Shaping an antibody against a bacterial KTSC domain

The site on this bacterial KTSC domain-containing protein poses a mixed chemical problem. Tyrosine rings, an alanine and a proline offer surface to bury, but they lie among asparagines, glutamines and backbone groups that need hydrogen-bond partners once water is displaced.

The target sequence is: MNREPVASSTIVTIGYDEPSQTLEVEFKSGGIYQYYNVPQGLVDGLMQASSKGQFLHYQIKNAYPYSRIG

The starting antibody Fv is: VH: QVQLVQSGAEVKKPGASVKVSCKAFGYTFTDSAIHWVRQAPGQGLEWVGWILPYSGSTRYAQKFQGRVTMTRDTSISTAYMELSRLRSDDTAVYYCARNPYEGGIYFDSWGQGTMVTVSS VL: DIQMTQSPSSVSASVGDRVTIACQASQYIKIFLNWYQQRPGKAPQLLIYKASSLQSGVPSRFSGSGSGTDFTLTINSLQPEDFATYYCQQSYGPSYTFGGGTKLEIK

Folding the sequences together gives this model.
């Protein structure tokens, strides 16, 4: 999945595959995670958030299934 | 130490509404999702929806869309589920359950349940 | 919505027996499956999440396995407190549907 760099204290890159609704996040701690069934509107919110780490924590991680892939 | 305490049993007539409360103890309320699950007498478990207390964001099972509203009051660590236009087949025990912050979607703590009886 | 089919719907067993309960999803759900125990008159309690992860405080006689569409809960050496109803739940989403339950009864 193609990922873009973002300005964040905890996140390195973020990617999204709309057909599969899969959000992919690379963390500065070295982990790569996929979040499943994430709607586009929520991803847009994440990309616009002033704190992407907090948005991911409070809006996505606790509401959507995820796996570590790297 | 995590505890979810629900409001008491309700008896309602068809067409009325019911609002069930779920007060959280022993954790940071805004860190964990609250799910609602119901169980008709002698039947299995049925997922109703979730609320994220931090933002107030919700998602409902399609079956309940348009009849259920989930809210919360973060100042008193309390989640609410309101079900409107009640029918007899809404008679069930309604549970709130916590989805912990880590590890994915699963319910590691449950309220004691609130019996809602809908009868004419 | 993803349909969850549990089998058997009931099972009779004795203390000390080994029991397996099956759960099948109508589509691929990876490992996103949970197991709950419900004793009569009580709220459900989590046993296993993500197919095989044992919840804290749950006895090691409980184990889960499977991925994709086919999942199994195994209870080794049944104890008197294990006679209850067991539910699987898919956690892949976007709705988090439960199986119909399996009632485990004393023989």
């Amino acid at each position: 999945m193609n990922r873009e760099p973002v300005a964040s204290s905890t996140i390195v890159t973020i990617g999204y595959d709309e057909p599969s609704q899969t959000l992919e996040v690379e963390f500065k701690s070295g982990g790569i995670y996929q979040y499943y069934n994430v709607p586009q509107g929520l991803v847009d919110g994440l990309m616009q958030a002033s704190s992407k780490g907090q948005f991911l924590h409070y809006q996505i991680k606790n509401a959507y299934p995820y796996s570590r892939i790297g | 130490q995590v505890q979810l305490v629900q409001s008491g049993a309700e008896v309602k007539k068809p067409g009325a509404s019911v609002k069930v409360s779920c007060k959280a103890f022993g954790y940071t309320f805004t860190d964990s999702a609250i799910h609602w699950v119901r169980q008709a007498p002698g039947q299995g478990l049925e997922w109703v929806g979730w609320i994220l207390p931090y933002s107030g964001s919700t998602r409902y099972a399609q079956k309940f869309q348009g009849r259920v509203t989930m809210t919360r009051d973060t100042s008193i660590s309390t989640a609410y589920m309101e079900l409107s236009r009640l029918r007899s087949d809404d008679t069930a025990v309604y549970y709130c359950a916590r989805n912990p912050y880590e590890g994915g979607i699963y319910f590691d703590s449950w309220g004691q349940g609130t019996m809602v009886t809908v009868s004419s | 919505d993803i349909q969850m089919t549990q089998s058997p719907s009931s099972v009779s067993a004795s203390v000390g027996d080994r029991v397996t309960i099956a759960c099948q999803a109508s589509q691929y759900i990876k490992i996103f499956l949970n197991w709950y125990q419900q004793r009569p008159g009580k709220a459900p309690q989590l046993l296993i999440y993500k197919a095989s992860s044992l919840q804290s405080g749950v006895p090691s006689r409980f184990s889960g396995s499977g991925s994709g569409t086919d999942f199994t809960l195994t209870i080794n050496s049944l104890q008197p407190e294990d006679f209850a109803t067991y539910y699987c739940q898919q956690s892949y989403g976007p709705s988090y549907t439960f199986g119909g339950g399996t009632k485990l009864e004393i023989k």

All structures and binding outcomes here are computed, and none has been measured. Numbering runs sequentially along each chain, not by an antibody scheme. Each variant is made from, and compared with, the best design so far, called the incumbent.

The first variant is heavy-chain Ser57Gln + Asn99Leu, where the old residues graze target Gln59 and Asn62, respectively. On the matter of this pair, predicted binding suffers, and the starting design stays. No reliable pose emerges. Leucine may be a poor neighbor for the target's amide, but either replacement could be responsible.

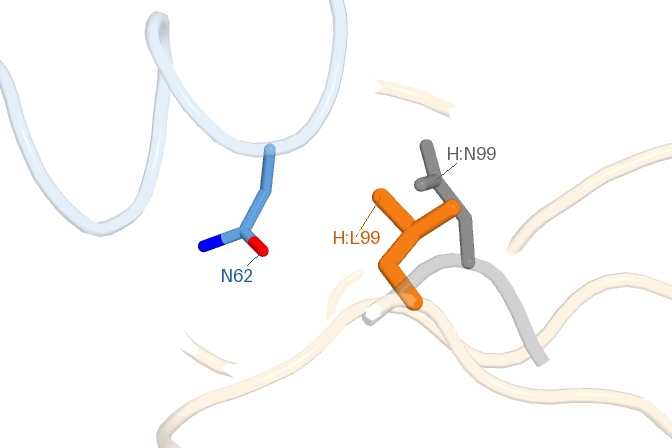
Heavy-chain Asn99Leu is shown beside target Asn62, with the old side chain gray, the new one orange and the target blue. Throughout, dashed lines are the polar contacts of just the one model drawn; only those that persist from model to model count as bonds in the text.

Heavy-chain Arg59Pro + Asn99Ser changes the same asparagine and an arginine that brushes target Asn37 and Tyr64. The thing to know about this variant is that it weakens the modelled interaction, so it is dropped. Its placement is uncertain, though proline, which lacks a backbone NH, could disturb the strand that carries it.

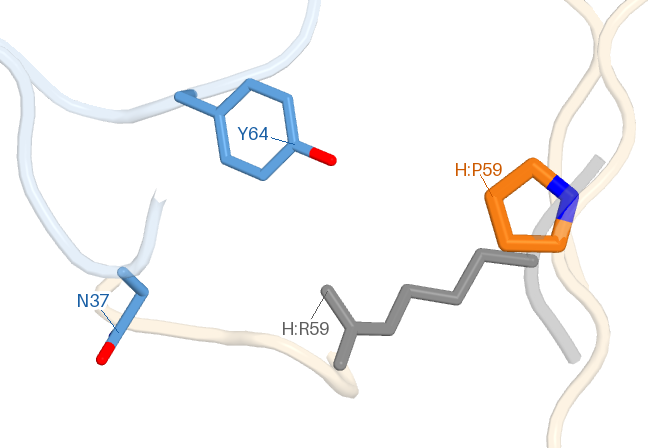
Heavy-chain Arg59Pro is shown with target Asn37 and Tyr64.

Next comes heavy-chain Tyr101Asn + light-chain Ser53Asn. The tyrosine, in CDR-H3, hydrogen-bonds to target His57 and lies against His57, Lys61 and Asn62, while the serine has no lasting contact. Looking at this pair, the computed verdict is favorable, and both replacements enter the incumbent. Heavy-chain Asn101 keeps the hydrogen bond without the packing, and light-chain Asn53 still has no steady partner. These contacts do not explain the gain.

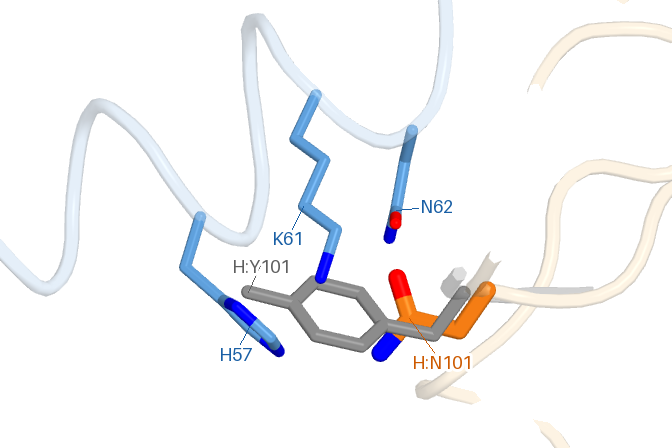
Heavy-chain Tyr101Asn is shown with target His57, Lys61 and Asn62.

Heavy-chain Asn101Tyr + light-chain Ser91Gly swaps out the asparagine bonded to target His57 and a serine that skims target Pro65. Predicted binding is essentially unaffected, and the incumbent stands. The tyrosine recovers its former contacts, and heavy-chain Gly103 gains a backbone-to-backbone hydrogen bond with target Tyr66. Since tyrosine does about as well in this setting, the earlier gain cannot safely be credited to its removal alone.

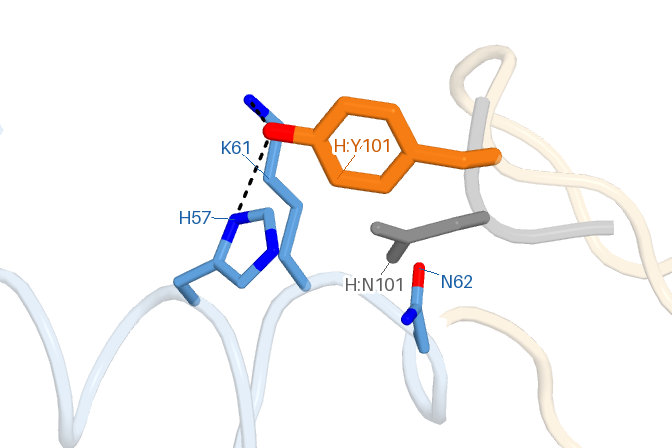
Heavy-chain Asn101Tyr is shown with target His57, Lys61 and Asn62.

In heavy-chain Gly104Ile + light-chain Phe32Val, the old glycine just reaches target Tyr66, and the CDR-L1 phenylalanine rests on target Tyr36, Pro65 and Tyr66. The pair greatly weakens the predicted interaction and is discarded. Without a dependable pose, one can only infer that valine covers too little of this ring-rich patch, or that isoleucine crowds CDR-H3.

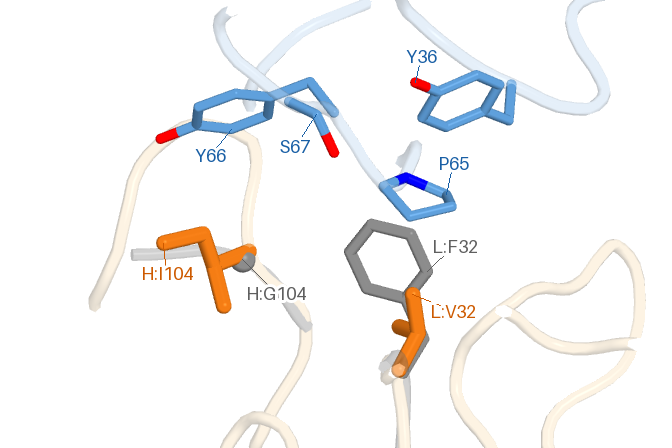
Light-chain Phe32Val + heavy-chain Gly104Ile is laid onto the earlier design's pose, with target Tyr36, Pro65, Tyr66 and Ser67.

Heavy-chain Tyr54Phe + light-chain Gly93His alters a CDR-H2 ring lying against target Tyr58 and a glycine whose backbone bonds to target Asn37. The computed verdict is neutral, so neither is kept. The phenylalanine contacts target Gln54 and Tyr58, the histidine bonds to and leans on target Asn37, and heavy-chain Asn101 gains contact with target Lys61. The tyrosine's hydroxyl seems dispensable here, and added contacts need not mean a better design.

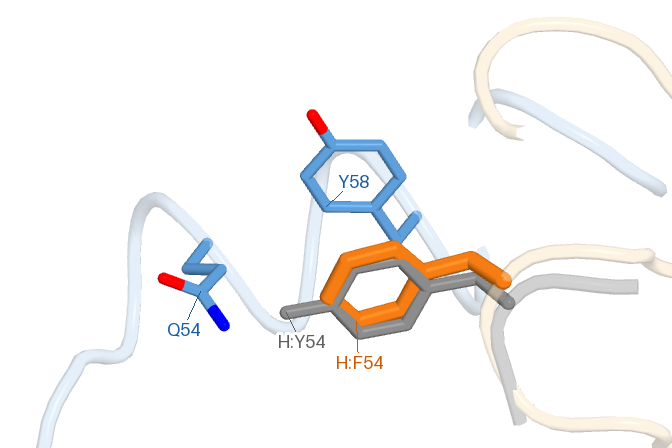
Heavy-chain Tyr54Phe is shown with target Gln54 and Tyr58.

In heavy-chain Thr30His + light-chain Pro94Asn, the threonine lightly touches target Tyr58 and Asn62, and the proline grazes target Asn37. On the matter of these replacements, predicted binding hardly moves, and the incumbent remains. The histidine settles against target Tyr58, while the asparagine stays marginal. Both positions probably lie at the rim, where little surface is buried.

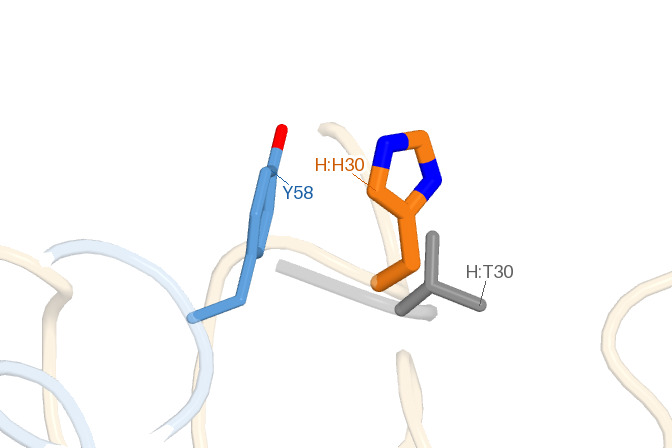
Heavy-chain Thr30His is shown with target Tyr58.

Heavy-chain Ile105Glu + light-chain Pro94His changes that proline again, along with a CDR-H3 isoleucine covering target Ala63, Tyr64 and Pro65. The modelled interaction is much weaker, and the variant is set aside. No trustworthy pose results. A likely cause is the cost of stripping water from a carboxylate against a nonpolar surface, although the histidine may contribute.

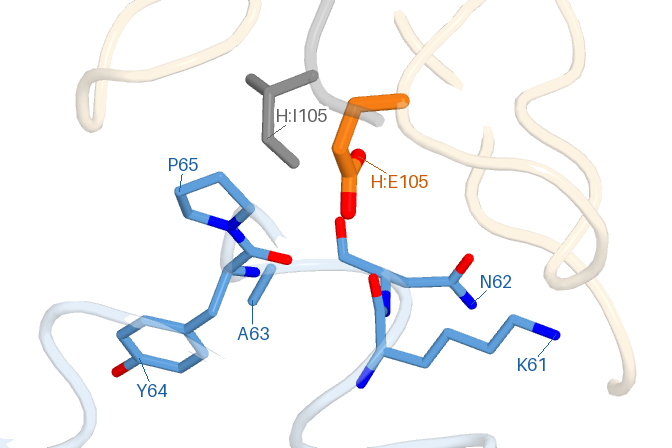
Heavy-chain Ile105Glu is shown with target Lys61 through Pro65.

Light-chain Tyr92Lys + Gly93Arg replaces CDR-L3 neighbors whose backbones both bond to target Asn37, with the tyrosine also resting on target Tyr36. Looking at this pair, the predicted verdict is strongly unfavorable, and neither survives. The complex cannot be placed with confidence. Losing the ring, losing glycine's flexibility and adding adjacent positive charges could each unsettle the loop.

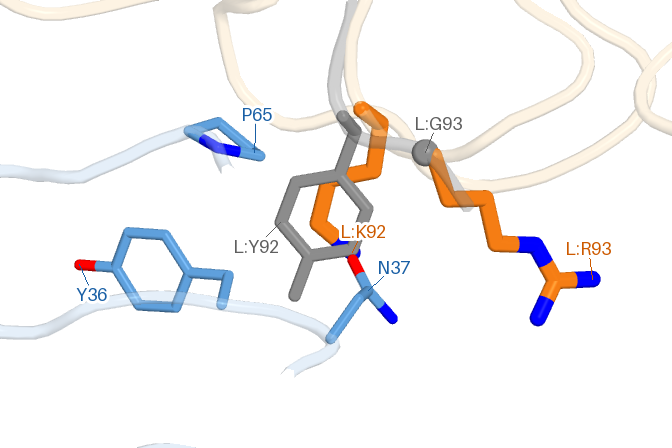
Light-chain Tyr92Lys + Gly93Arg is shown with target Tyr36, Asn37 and Pro65.

Heavy-chain Thr30Gln + light-chain Lys30Trp changes the threonine near target Tyr58 and Asn62 and a lysine lying against target Tyr36. Predicted binding suffers, so the incumbent holds. The glutamine stays peripheral and the tryptophan still meets target Tyr36. Heavy-chain Asn99 and Asn101 gain hydrogen bonds to target Asn62, but heavy-chain Ile105, light-chain Phe32 and light-chain Tyr92 lose their packing against target Pro65, Tyr66 and Tyr36, respectively. The bulky indole may shift the interface, at a cost the new bonds do not repay.

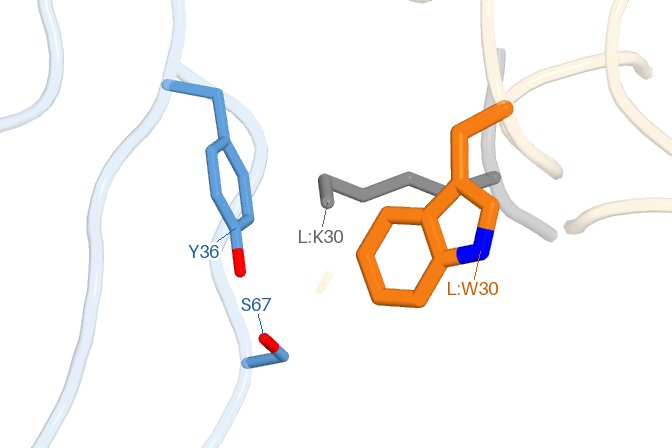
Light-chain Lys30Trp is shown with target Tyr36 and Ser67.

In heavy-chain Ser32His + Gly103Trp, the serine brushes target Asn62 and the glycine's backbone bonds to target Tyr66. The thing to know about this variant is that it sharply weakens the computed interaction and is dropped. Both positions keep their contacts, and heavy-chain Asn99 gains a bond to the backbone of target Asn62. However, heavy-chain Asn101 loses its bond to target His57, and light-chain Tyr92 leaves target Tyr36, suggesting that added bulk disturbs contacts elsewhere.

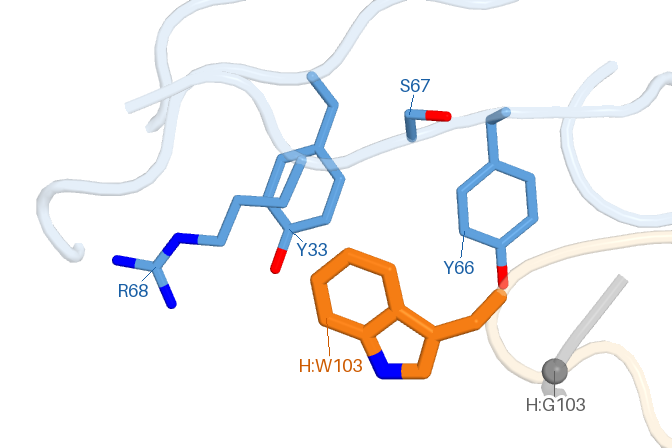
Heavy-chain Gly103Trp is shown with target Tyr33, Tyr66, Ser67 and Arg68.

Heavy-chain Tyr54Lys + light-chain Ser91Lys puts lysines in place of the ring on target Tyr58 and the serine beside target Pro65. The predicted verdict is heavily unfavorable, leaving the incumbent in place. No clear pose is available, but lost ring packing or a long, charged side chain forced beside the proline would be plausible causes.

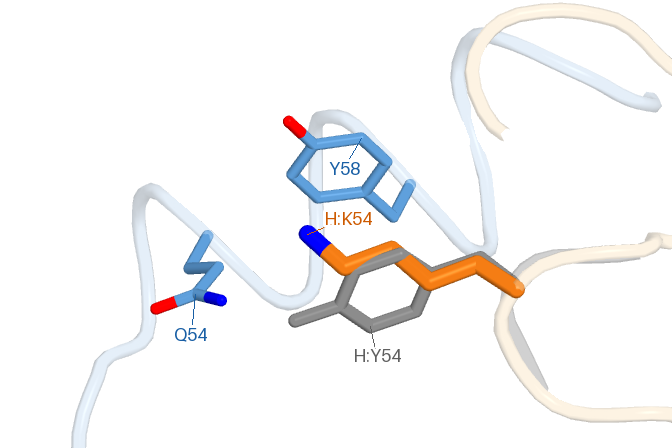
Heavy-chain Tyr54Lys is laid onto the earlier design's pose, with target Gln54 and Tyr58.

Heavy-chain Asn101Ser + light-chain Phe32Trp shortens the partner of target His57 and enlarges the ring on target Tyr36, Pro65 and Tyr66. On the matter of this pair, expected binding suffers badly, and it is discarded. The geometry is unresolved. Serine may fall short of the histidine, or tryptophan may overfill the space that phenylalanine occupies.

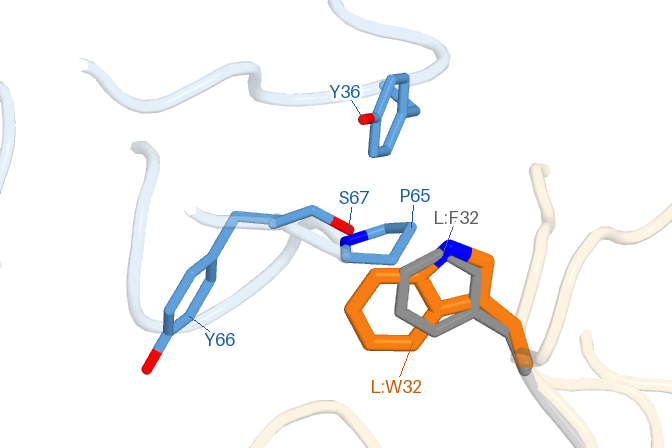
Light-chain Phe32Trp is laid onto the earlier design's pose, with target Tyr36, Pro65, Tyr66 and Ser67.

Heavy-chain Tyr54Leu + Asn101Ser changes the partners of target Tyr58 and His57 together. It greatly weakens the modelled interaction and is not kept. Again no reliable pose appears. The serine is common to this loss and the previous one, but it is never tested alone, and leucine may also be a poor substitute for a flat ring.

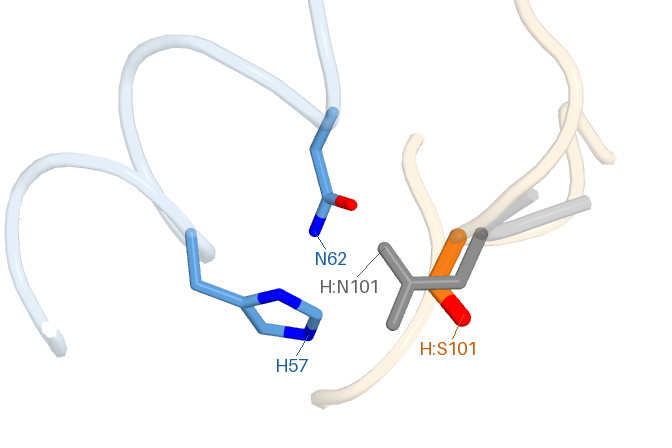
Heavy-chain Asn101Ser is shown with target His57 and Asn62.

In heavy-chain Asp31Asn + Trp50Ile, the aspartate's backbone bonds to target Asn62, and the tryptophan covers target Ala63 and Tyr64. Looking at these replacements, the computed verdict is favorable, and both join the incumbent. The asparagine only grazes target Tyr58 and Asn62, while the isoleucine keeps contact with target Ala63. Heavy-chain Arg59 now bonds to the backbone of target Ala63 and lies against Tyr64. The smaller side chain may make room for the arginine, though removing the aspartate's charge could also help.

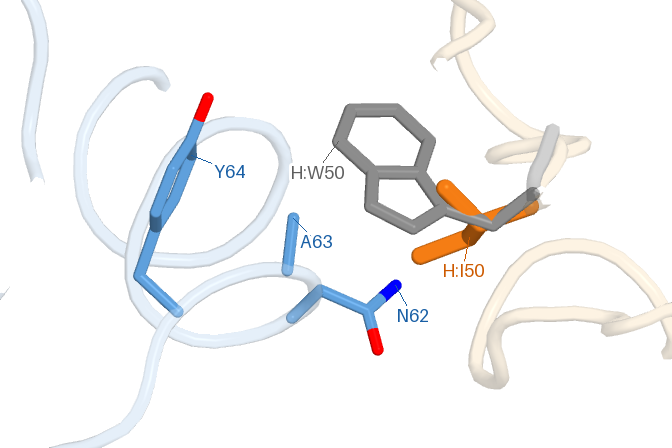
Heavy-chain Trp50Ile is shown with target Asn62, Ala63 and Tyr64.

Heavy-chain Ala33Met + Tyr54Lys replaces an alanine whose backbone bonds to target Asn62 and the tyrosine on target Tyr58, which now also bonds to target Gln54. Predicted binding falls steeply, and the incumbent stays. The pose is too uncertain to read. Methionine may crowd the target asparagine, and the loss fits the other variants that remove this aromatic ring.

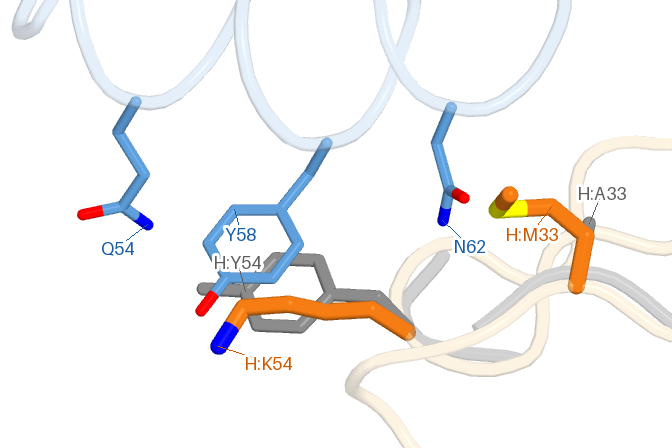
Heavy-chain Tyr54Lys + Ala33Met is laid onto the earlier design's pose, with target Gln54, Tyr58 and Asn62.

In heavy-chain Leu52Ile + light-chain Tyr96Phe, the leucine contacts target Gln59, Asn62 and Ala63, and the tyrosine bonds to the backbone of target Ala63. The thing to know about this pair is that it strengthens the predicted interaction, so both are adopted. The isoleucine rests only on target Asn62, and the phenylalanine scarcely reaches Ala63, but heavy-chain Gly104 gains a backbone bond to target Tyr66. The local losses do not explain the improvement, which may reflect a resettling of the interface.

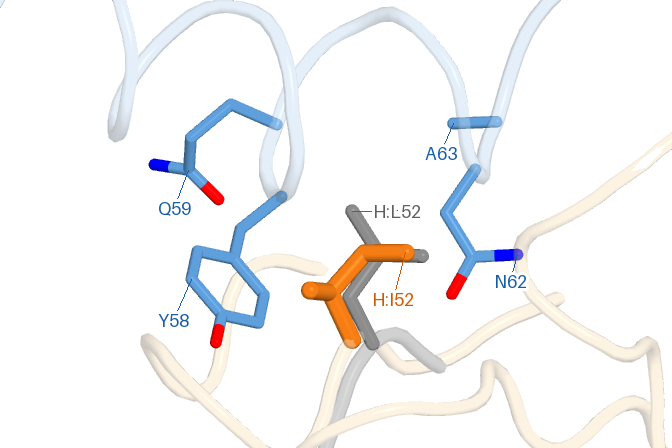
Heavy-chain Leu52Ile is shown with target Tyr58, Gln59, Asn62 and Ala63.

This incumbent is the best design overall, with a confidently modelled interface and far better predicted binding than the start. It carries heavy-chain Asp31Asn + Trp50Ile + Leu52Ile + Tyr101Asn and light-chain Ser53Asn + Tyr96Phe.

Its sequence is: VH: QVQLVQSGAEVKKPGASVKVSCKAFGYTFTNSAIHWVRQAPGQGLEWVGIIIPYSGSTRYAQKFQGRVTMTRDTSISTAYMELSRLRSDDTAVYYCARNPNEGGIYFDSWGQGTMVTVSS VL: DIQMTQSPSSVSASVGDRVTIACQASQYIKIFLNWYQQRPGKAPQLLIYKASNLQSGVPSRFSGSGSGTDFTLTINSLQPEDFATYYCQQSYGPSFTFGGGTKLEIK

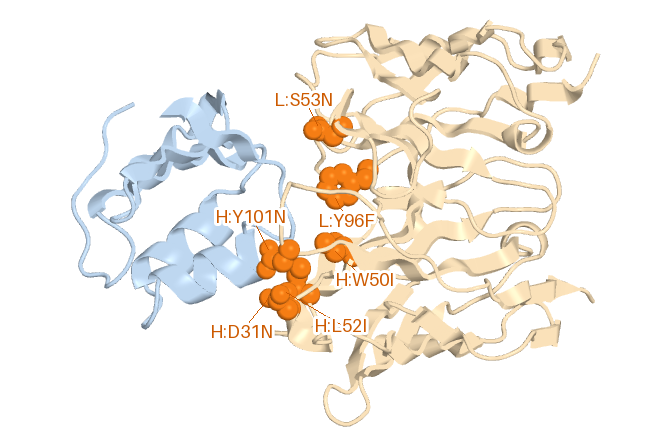
The whole final complex is shown with the target pale blue, the binder pale orange and side chains that differ from the start as orange spheres.

Because replacements come in pairs, lessons about single positions remain inferences. The predictions favor nonpolar cover for the target's rings: heavy-chain Ile105 over target Ala63 through Pro65, light-chain Phe32 on target Tyr36, Pro65 and Tyr66, light-chain Tyr92 and the stalk of light-chain Lys30 beside target Tyr36, and tyrosine or phenylalanine at heavy-chain 54 against target Tyr58. Isoleucines suit heavy-chain 50 and 52, with heavy-chain Arg59 reaching target Ala63 and Tyr64.

For the polar groups, they favor a side chain at heavy-chain 101 that can bond to target His57, as asparagine and tyrosine do, and heavy-chain Ser55 and Ser57 beside target Gln59. Backbone bonds supply much of the rest, from heavy-chain Ala33, Asn99 and Pro100 to target Asn62, heavy-chain Gly103 and Gly104 to target Tyr66, and light-chain Tyr92 to target Asn37. The predictions disfavor charges in place of nonpolar packing residues, bulk at those heavy-chain glycines or the alanine, and resizing light-chain Phe32 in either direction.